Client: The target is the ribonuclease P protein component from Chloroflexota.

Target sequence: MRGEQYLTKNKQYEAVYHNGNYQAGKELVFRILPNGLDFSRCGIVVSRNVGKAVVRNKVKRRVREILGKITLHPGFDIVVIARASAAEAKYSEIKKTAEDILLRAGLLAGEYEGSSSKTD

Starting antibody Fv: VH: QVQLVQSGPEVKKPGASVKVSCKASGYTFDNYDLSWVRQAPGQGLEWLGWIIVEIDKANYAQKFQGRVTMTTDTSTSTASMELRSLRSDDTAVYYCARDTNYKKGKGMFLIHVGLDPWGQGTLVTVSS VL: DIQMTQSPVSLSASVGDRVTITCRASQSIKKYLNWYQQKPGRAPKLLIYYASKLHTGGPSRFSGRGSETEFSLTISSLQPEDFATYYCQQSYTVPDTFGQGTKLEIK

Modelled complex:
Amino acid sequence: MRGEQYLTKNKQYEAVYHNGNYQAGKELVFRILPNGLDFSRCGIVVSRNVGKAVVRNKVKRRVREILGKITLHPGFDIVVIARASAAEAKYSEIKKTAEDILLRAGLLAGEYEGSSSKTD
Amino acid sequence: QVQLVQSGPEVKKPGASVKVSCKASGYTFDNYDLSWVRQAPGQGLEWLGWIIVEIDKANYAQKFQGRVTMTTDTSTSTASMELRSLRSDDTAVYYCARDTNYKKGKGMFLIHVGLDPWGQGTLVTVSS
Amino acid sequence: DIQMTQSPVSLSASVGDRVTITCRASQSIKKYLNWYQQKPGRAPKLLIYYASKLHTGGPSRFSGRGSETEFSLTISSLQPEDFATYYCQQSYTVPDTFGQGTKLEIK
């Protein structure tokens, strides 16, 4: 996520929600929309089911940290939705889910392979 | 099977409110959005708005802003649409419809499938 | 709001005819255009999505094409069961909007 920008405007989120490709895993949902730019933008939101503000903020912060370690292909607006199970999951489980989704969607830029990405 | 089953017909007087429910089955309710569409007798289709179920956020067509509320209850897989301050020209069949996305190609972009399936419709009649 | 204009509003054709219905958007919607078929007394059914993709289970005689502002739905050989009203819908920007419909009558 270094060098990527964040979604900052409601209209950007609305466009992704309306037309974004849906990719789901256990802890995370990604909605992904081509933006026609030479960089990607990311926003993180929390599912209605995650609980109260302290828990929601903690989950959002963890997901942001995980995504901050990932290099994305340019040209996409991305909304990442943390599900209720993200509040109970280990950091490594959320990270694996994010990497699996991004790999499946073709958004991982090349050589992102951590030693933890191949756990049974 | 994926199904949307709506509440029964309603007869209302001008100025009243109506609430139409839509119960989903056969899919994971939180994974999809829902749209509401109406059709006056002998007329075309009119979109009222849609709700993003996962985050409980609705967006309404300008014409209905202030008169419509869309909600969901994920524990019962049920969507509801309430239309307030009814007028005779609100007489219509009201549909809920699942808003779906289709992935096509390998790591490729988004293909918005549109509305599939639709509920059976709920006739709301507004008469004095 | 994006206005969707269908043409013709109605048409009659014989079984076996090739029929084309058009849909024009007031501004570019890229390929975010869907087609629905509605038979009397029933809910609409999704027929074509993303301008040209046939929905699962749809008859192969239906095809869609177009991009930006100009779109069409073609039935290559009209069958009696194709009697219906057809609607286009843009899903590019909120609010979603439908064309006014094209009523297809056989004969």

Consultant: Every structure and outcome here comes from a model's prediction, and none from an experiment.

Client: What does H:Ile111→Asn do in CDR-H3? I number sequentially along each chain, with H: and L: marking the antibody's heavy and light chains and no prefix for the target.

Consultant: It is predicted to be advantageous. The isoleucine has no lasting contact, whereas asparagine hydrogen-bonds to the backbone of Tyr17 and rests against Asn19. An amide probably suits this polar spot better than a hydrocarbon. Other contacts shift too: H:His112 gains a hydrogen bond to His18, and H:Asn59 loses one to Glu14. This becomes the best design so far.

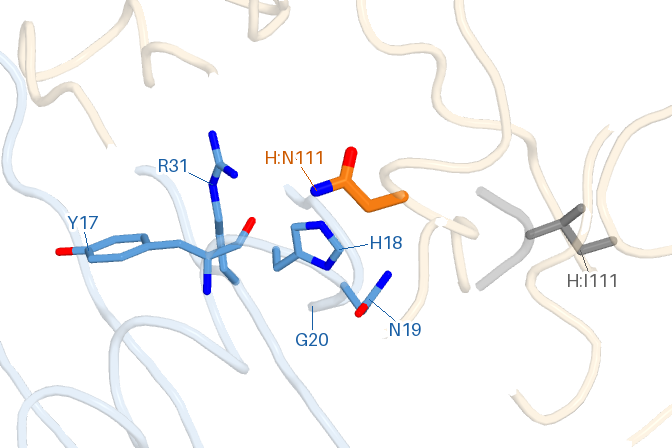
H:Ile111→Asn near Tyr17 and Asn19, with the old binder overlaid on the new pose, the old side chain gray, the new one orange and target residues blue. Throughout, dashed lines are the polar contacts of just the one model drawn; the description keeps to bonds found in a majority of the models.

Client: In the same loop, what about H:Asn101→Arg?

Consultant: A large predicted loss, so it is set aside. Asparagine only grazes Tyr22, and with arginine the model cannot place the antibody reliably. A long, positive side chain may be awkward near the target's Arg31, but that is conjecture.

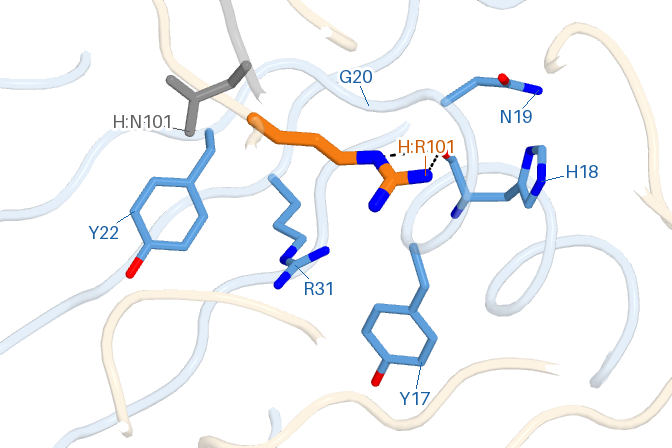
H:Asn101→Arg beside the target's His18, Tyr22 and Arg31.

Client: How does H:Asp33→Val/L:Tyr92→Arg fare, in CDR-H1 and CDR-L3?

Consultant: The pair is predicted to be severely damaging and is dropped. Valine cannot keep the aspartate's salt bridge to Arg31, while the replaced tyrosine only brushes His18 and Asn19. The missing bridge is a plausible cause, but no dependable pose emerges, and this trial cannot separate the substitutions.

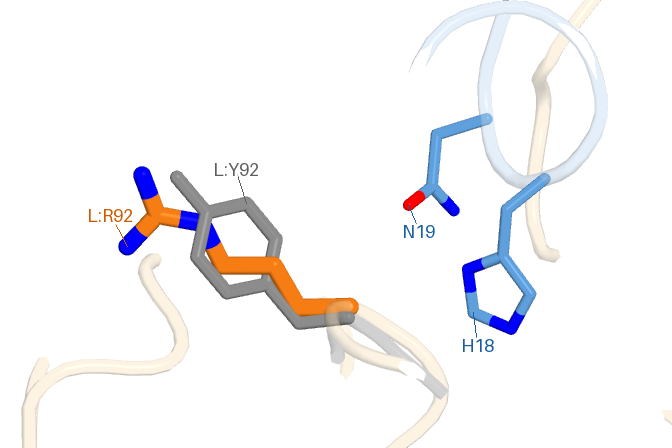
L:Tyr92→Arg near His18 and Asn19, with the variant overlaid on the earlier pose.

Client: And H:Asn59→Tyr/H:Asn101→Arg, in CDR-H2 and CDR-H3?

Consultant: Together they give a predicted gain. H:Asn59 has no stable partner by now, but tyrosine reaches a target helix, lying against Glu14 and Tyr17 and hydrogen-bonding to Asn10. The arginine bonds to the backbone of His18 and touches Arg31 despite their like charges.

Since that arginine alone does badly, the tyrosine appears to make the difference, perhaps by anchoring the pose with its broad ring. Its effect without the arginine is untested. Both are carried forward.

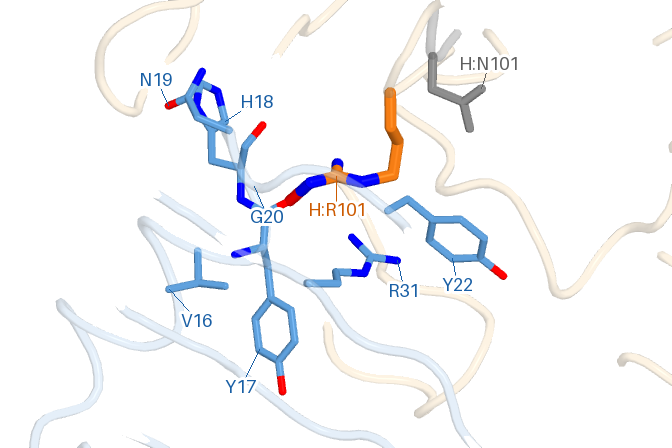
H:Asn101→Arg among the target's Tyr17, His18, Tyr22 and Arg31.

Client: What happens with H:Ile55→Met in CDR-H2?

Consultant: The predicted loss is large, and isoleucine stays. It fits against Tyr17, Val45 and Ile81, whereas methionine gives up Tyr17. The backbone hydrogen bonds from H:Val53 and H:Glu54 to Arg48 also disappear. Both side chains are hydrophobic, so the branched shape seems to matter for seating the loop.

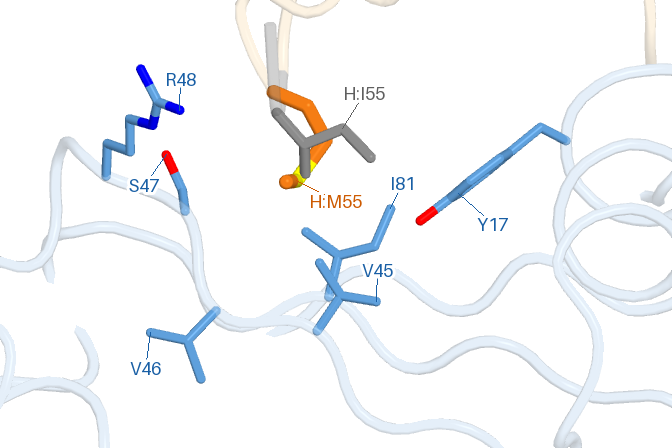
H:Ile55→Met with Tyr17, Val45, Arg48 and Ile81.

Client: What about H:Ile55→Gln/H:Leu110→Asp?

Consultant: It is predicted to be strongly damaging, so neither is kept. Glutamine brings a polar amide to that hydrophobic patch, and aspartate adds charge where the CDR-H3 leucine merely skims Asn21. The resulting pose is uncertain, and either substitution could be responsible.

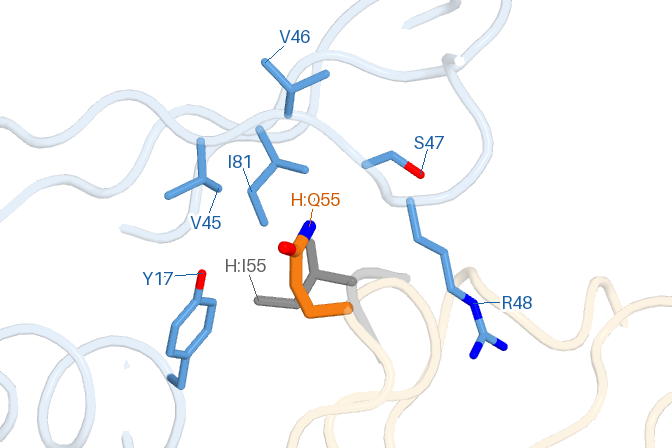
H:Ile55→Gln near Tyr17, Val45 and Ile81.

Client: How does H:Asp33→Ser do on its own?

Consultant: It brings a large predicted loss and is discarded. Serine is polar, but short and neutral, so it cannot form the salt bridge to Arg31. The model finds no convincing pose, which suggests that this charge pair helps position the antibody.

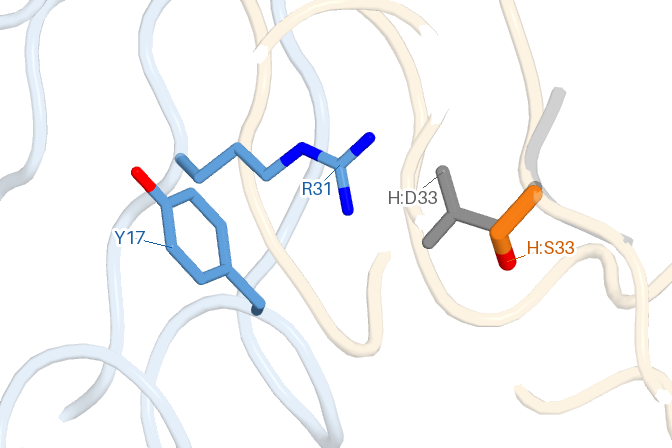
H:Asp33→Ser near Tyr17 and Arg31, with the variant placed on the earlier pose.

Client: And H:Asp33→Gln?

Consultant: This too is predicted to be severely damaging, with no reliable pose. Glutamine offers more reach and can hydrogen-bond, but has no charge to pair with Arg31. Every replacement tried here is neutral and fares badly, so the negative charge is probably what counts. Aspartate stays.

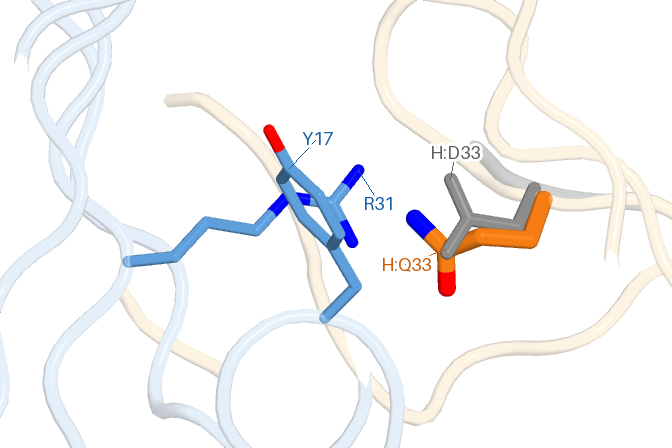
H:Asp33→Gln near Tyr17 and Arg31, with the variant superimposed on the earlier pose.

Client: In CDR-L3, what does L:Asp96→Tyr do?

Consultant: The result is a predicted loss, so it is not adopted. Aspartate hydrogen-bonds to His18, which the bulkier tyrosine hardly touches. CDR-H3 also shifts, with H:Phe109 trading its packing against Asn21 for Tyr22, and H:Trp50 loses contact with Glu14. The new contacts apparently do not make up for those lost.

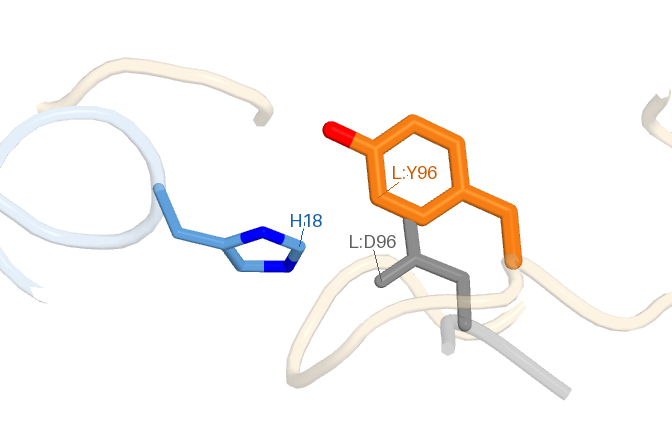
L:Asp96→Tyr beside the target's His18.

Client: What comes of H:Ile52→Asp/H:Tyr102→Met?

Consultant: A large predicted loss, and both are dropped. In CDR-H2, H:Ile52 leans on Tyr17, and in CDR-H3, H:Tyr102 lies against Tyr22. Placing a charge beside one target ring and removing the other's aromatic partner could each hurt. The pose is too uncertain to show what happens at either.

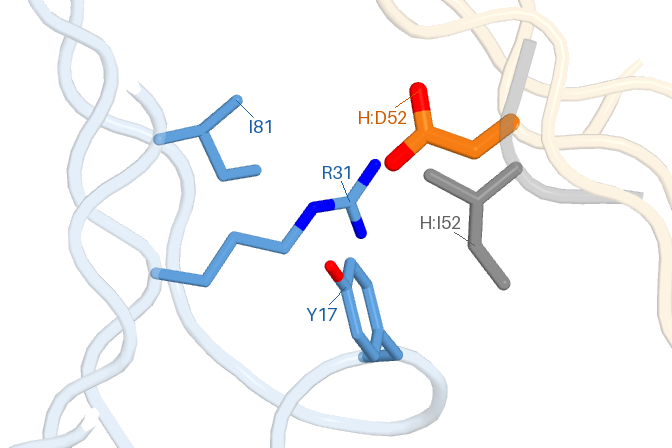
H:Ile52→Asp with Tyr17, Arg31 and Ile81.

Client: How about H:Tyr59→His?

Consultant: It is predicted to be strongly damaging. Histidine still touches Glu14 but loses the contact with Tyr17 and the hydrogen bond to Asn10, while H:Trp50 parts from Glu14. The smaller ring probably cannot span this face of the helix, and tyrosine is retained.

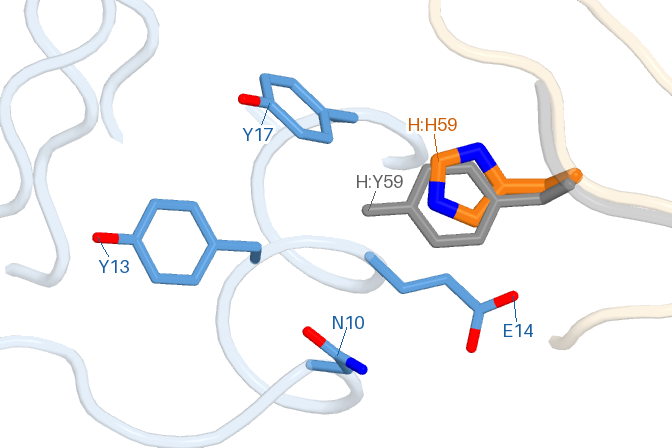
H:Tyr59→His alongside Asn10, Glu14 and Tyr17.

Client: What does H:Phe109→Tyr do in CDR-H3?

Consultant: It gives a large predicted gain and becomes the best design so far. Phenylalanine rests on Asn21 and bonds to it through its own backbone. Tyrosine instead lies against Tyr22, and their backbones hydrogen-bond, while H:Met108 settles against Asn21 and Gln23.

The loop seems to fit this target strand better. The added hydroxyl has no evident partner, though, and a similar shift accompanies L:Asp96→Tyr, so the contacts do not fully explain the gain.

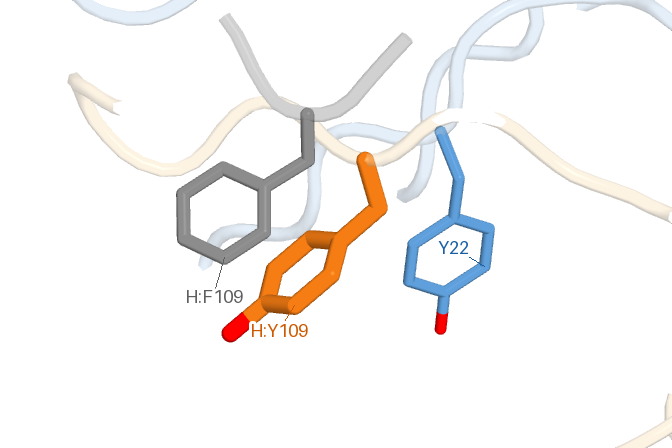
H:Phe109→Tyr beside Tyr22, with the old binder overlaid on the new pose.

Client: And H:Tyr59→Ile?

Consultant: That is predicted to be damaging, so tyrosine stays. In the best design so far, its ring covers Glu14 and Tyr17, but isoleucine reaches only Glu14. H:Trp50 again loses Glu14, although H:Lys57 picks up Tyr17. As with histidine, insufficient reach is a likely reason.

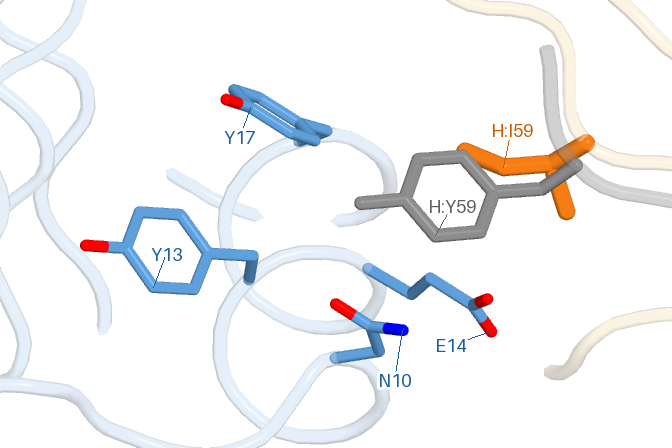
H:Tyr59→Ile alongside Tyr13, Glu14 and Tyr17.

Client: How does H:Arg101→Ile turn out?

Consultant: It is a predicted loss, and arginine remains. Both side chains contact Tyr22, and isoleucine removes the like charge near Arg31, so the local contacts do not explain the result. Elsewhere, H:Asp30 loses its hydrogen bond to Asn49 and H:Met108 leaves Gln23, which may outweigh new bonds from the CDR-H3 backbone to Asn21 and Gln23.

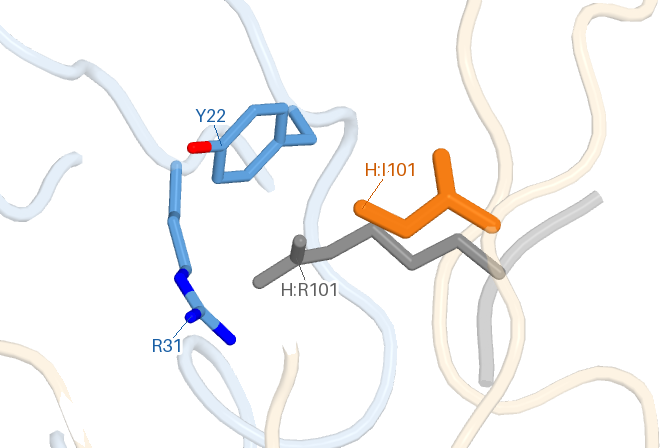
H:Arg101→Ile near the target's Tyr22 and Arg31.

Client: What about H:Glu54→Leu/H:Tyr59→Asn, both in CDR-H2?

Consultant: The combination is predicted to be damaging and is not kept. Leucine nestles against Val29, Ser47 and Ile81 and preserves the backbone bond to Arg48, but loses glutamate's salt bridge to Arg83 and hydrogen bond to Ser47. Asparagine scarcely reaches Glu14 and gives up Tyr17. Either substitution could account for the loss.

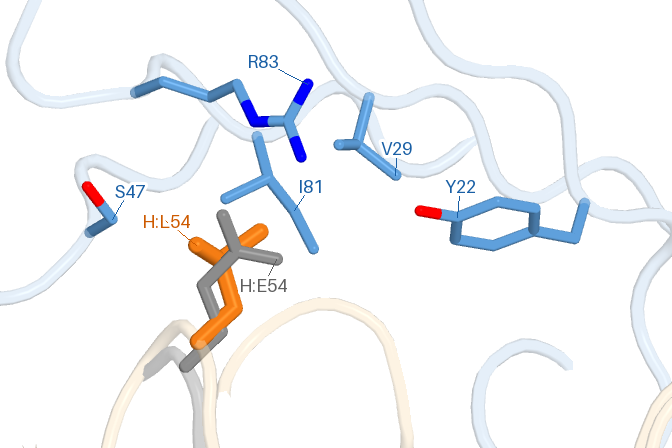
H:Glu54→Leu among Val29, Ser47, Ile81 and Arg83.

Client: Which design is best overall?

Consultant: The one carrying H:Asn59→Tyr/H:Asn101→Arg/H:Phe109→Tyr/H:Ile111→Asn. It shows a large predicted gain over the start, with a confidently modelled interface.

Its sequence is: VH: QVQLVQSGPEVKKPGASVKVSCKASGYTFDNYDLSWVRQAPGQGLEWLGWIIVEIDKAYYAQKFQGRVTMTTDTSTSTASMELRSLRSDDTAVYYCARDTRYKKGKGMYLNHVGLDPWGQGTLVTVSS VL: DIQMTQSPVSLSASVGDRVTITCRASQSIKKYLNWYQQKPGRAPKLLIYYASKLHTGGPSRFSGRGSETEFSLTISSLQPEDFATYYCQQSYTVPDTFGQGTKLEIK

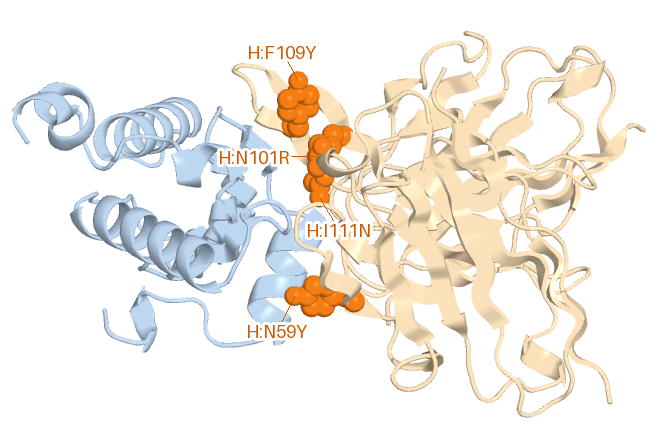
The whole final complex, with the target pale blue, the binder pale orange and side chains that differ from the start as orange spheres.

Client: So what does this target want from a binder?

Consultant: The predictions favor acidic side chains facing its arginines. The clearest case is H:Asp33 with Arg31. H:Glu54 with Arg83 and H:Asp56 with Arg48 fit the pattern, though neither is tested alone.

Around Tyr17, they favor well-fitted hydrophobic and aromatic groups: branched H:Ile55 reaching Val45 and Ile81, and H:Tyr59 extending to Glu14, alongside H:Trp50 and H:Ile52. Polar partners complete the contact with this helix, with H:Asn111 bonding to the backbone of Tyr17, and L:Asp96 and H:His112 to His18.

Along the strand from Asn21 to Gln23, they favor H:Tyr109 pairing with Tyr22, flanked by H:Met108. H:Arg101 depends on context and is supported only alongside H:Tyr59.

The predictions argue against neutralizing H:Asp33, shortening H:Tyr59, putting a bulky ring in place of L:Asp96, or assuming that any hydrophobic side chain can stand in for H:Ile55.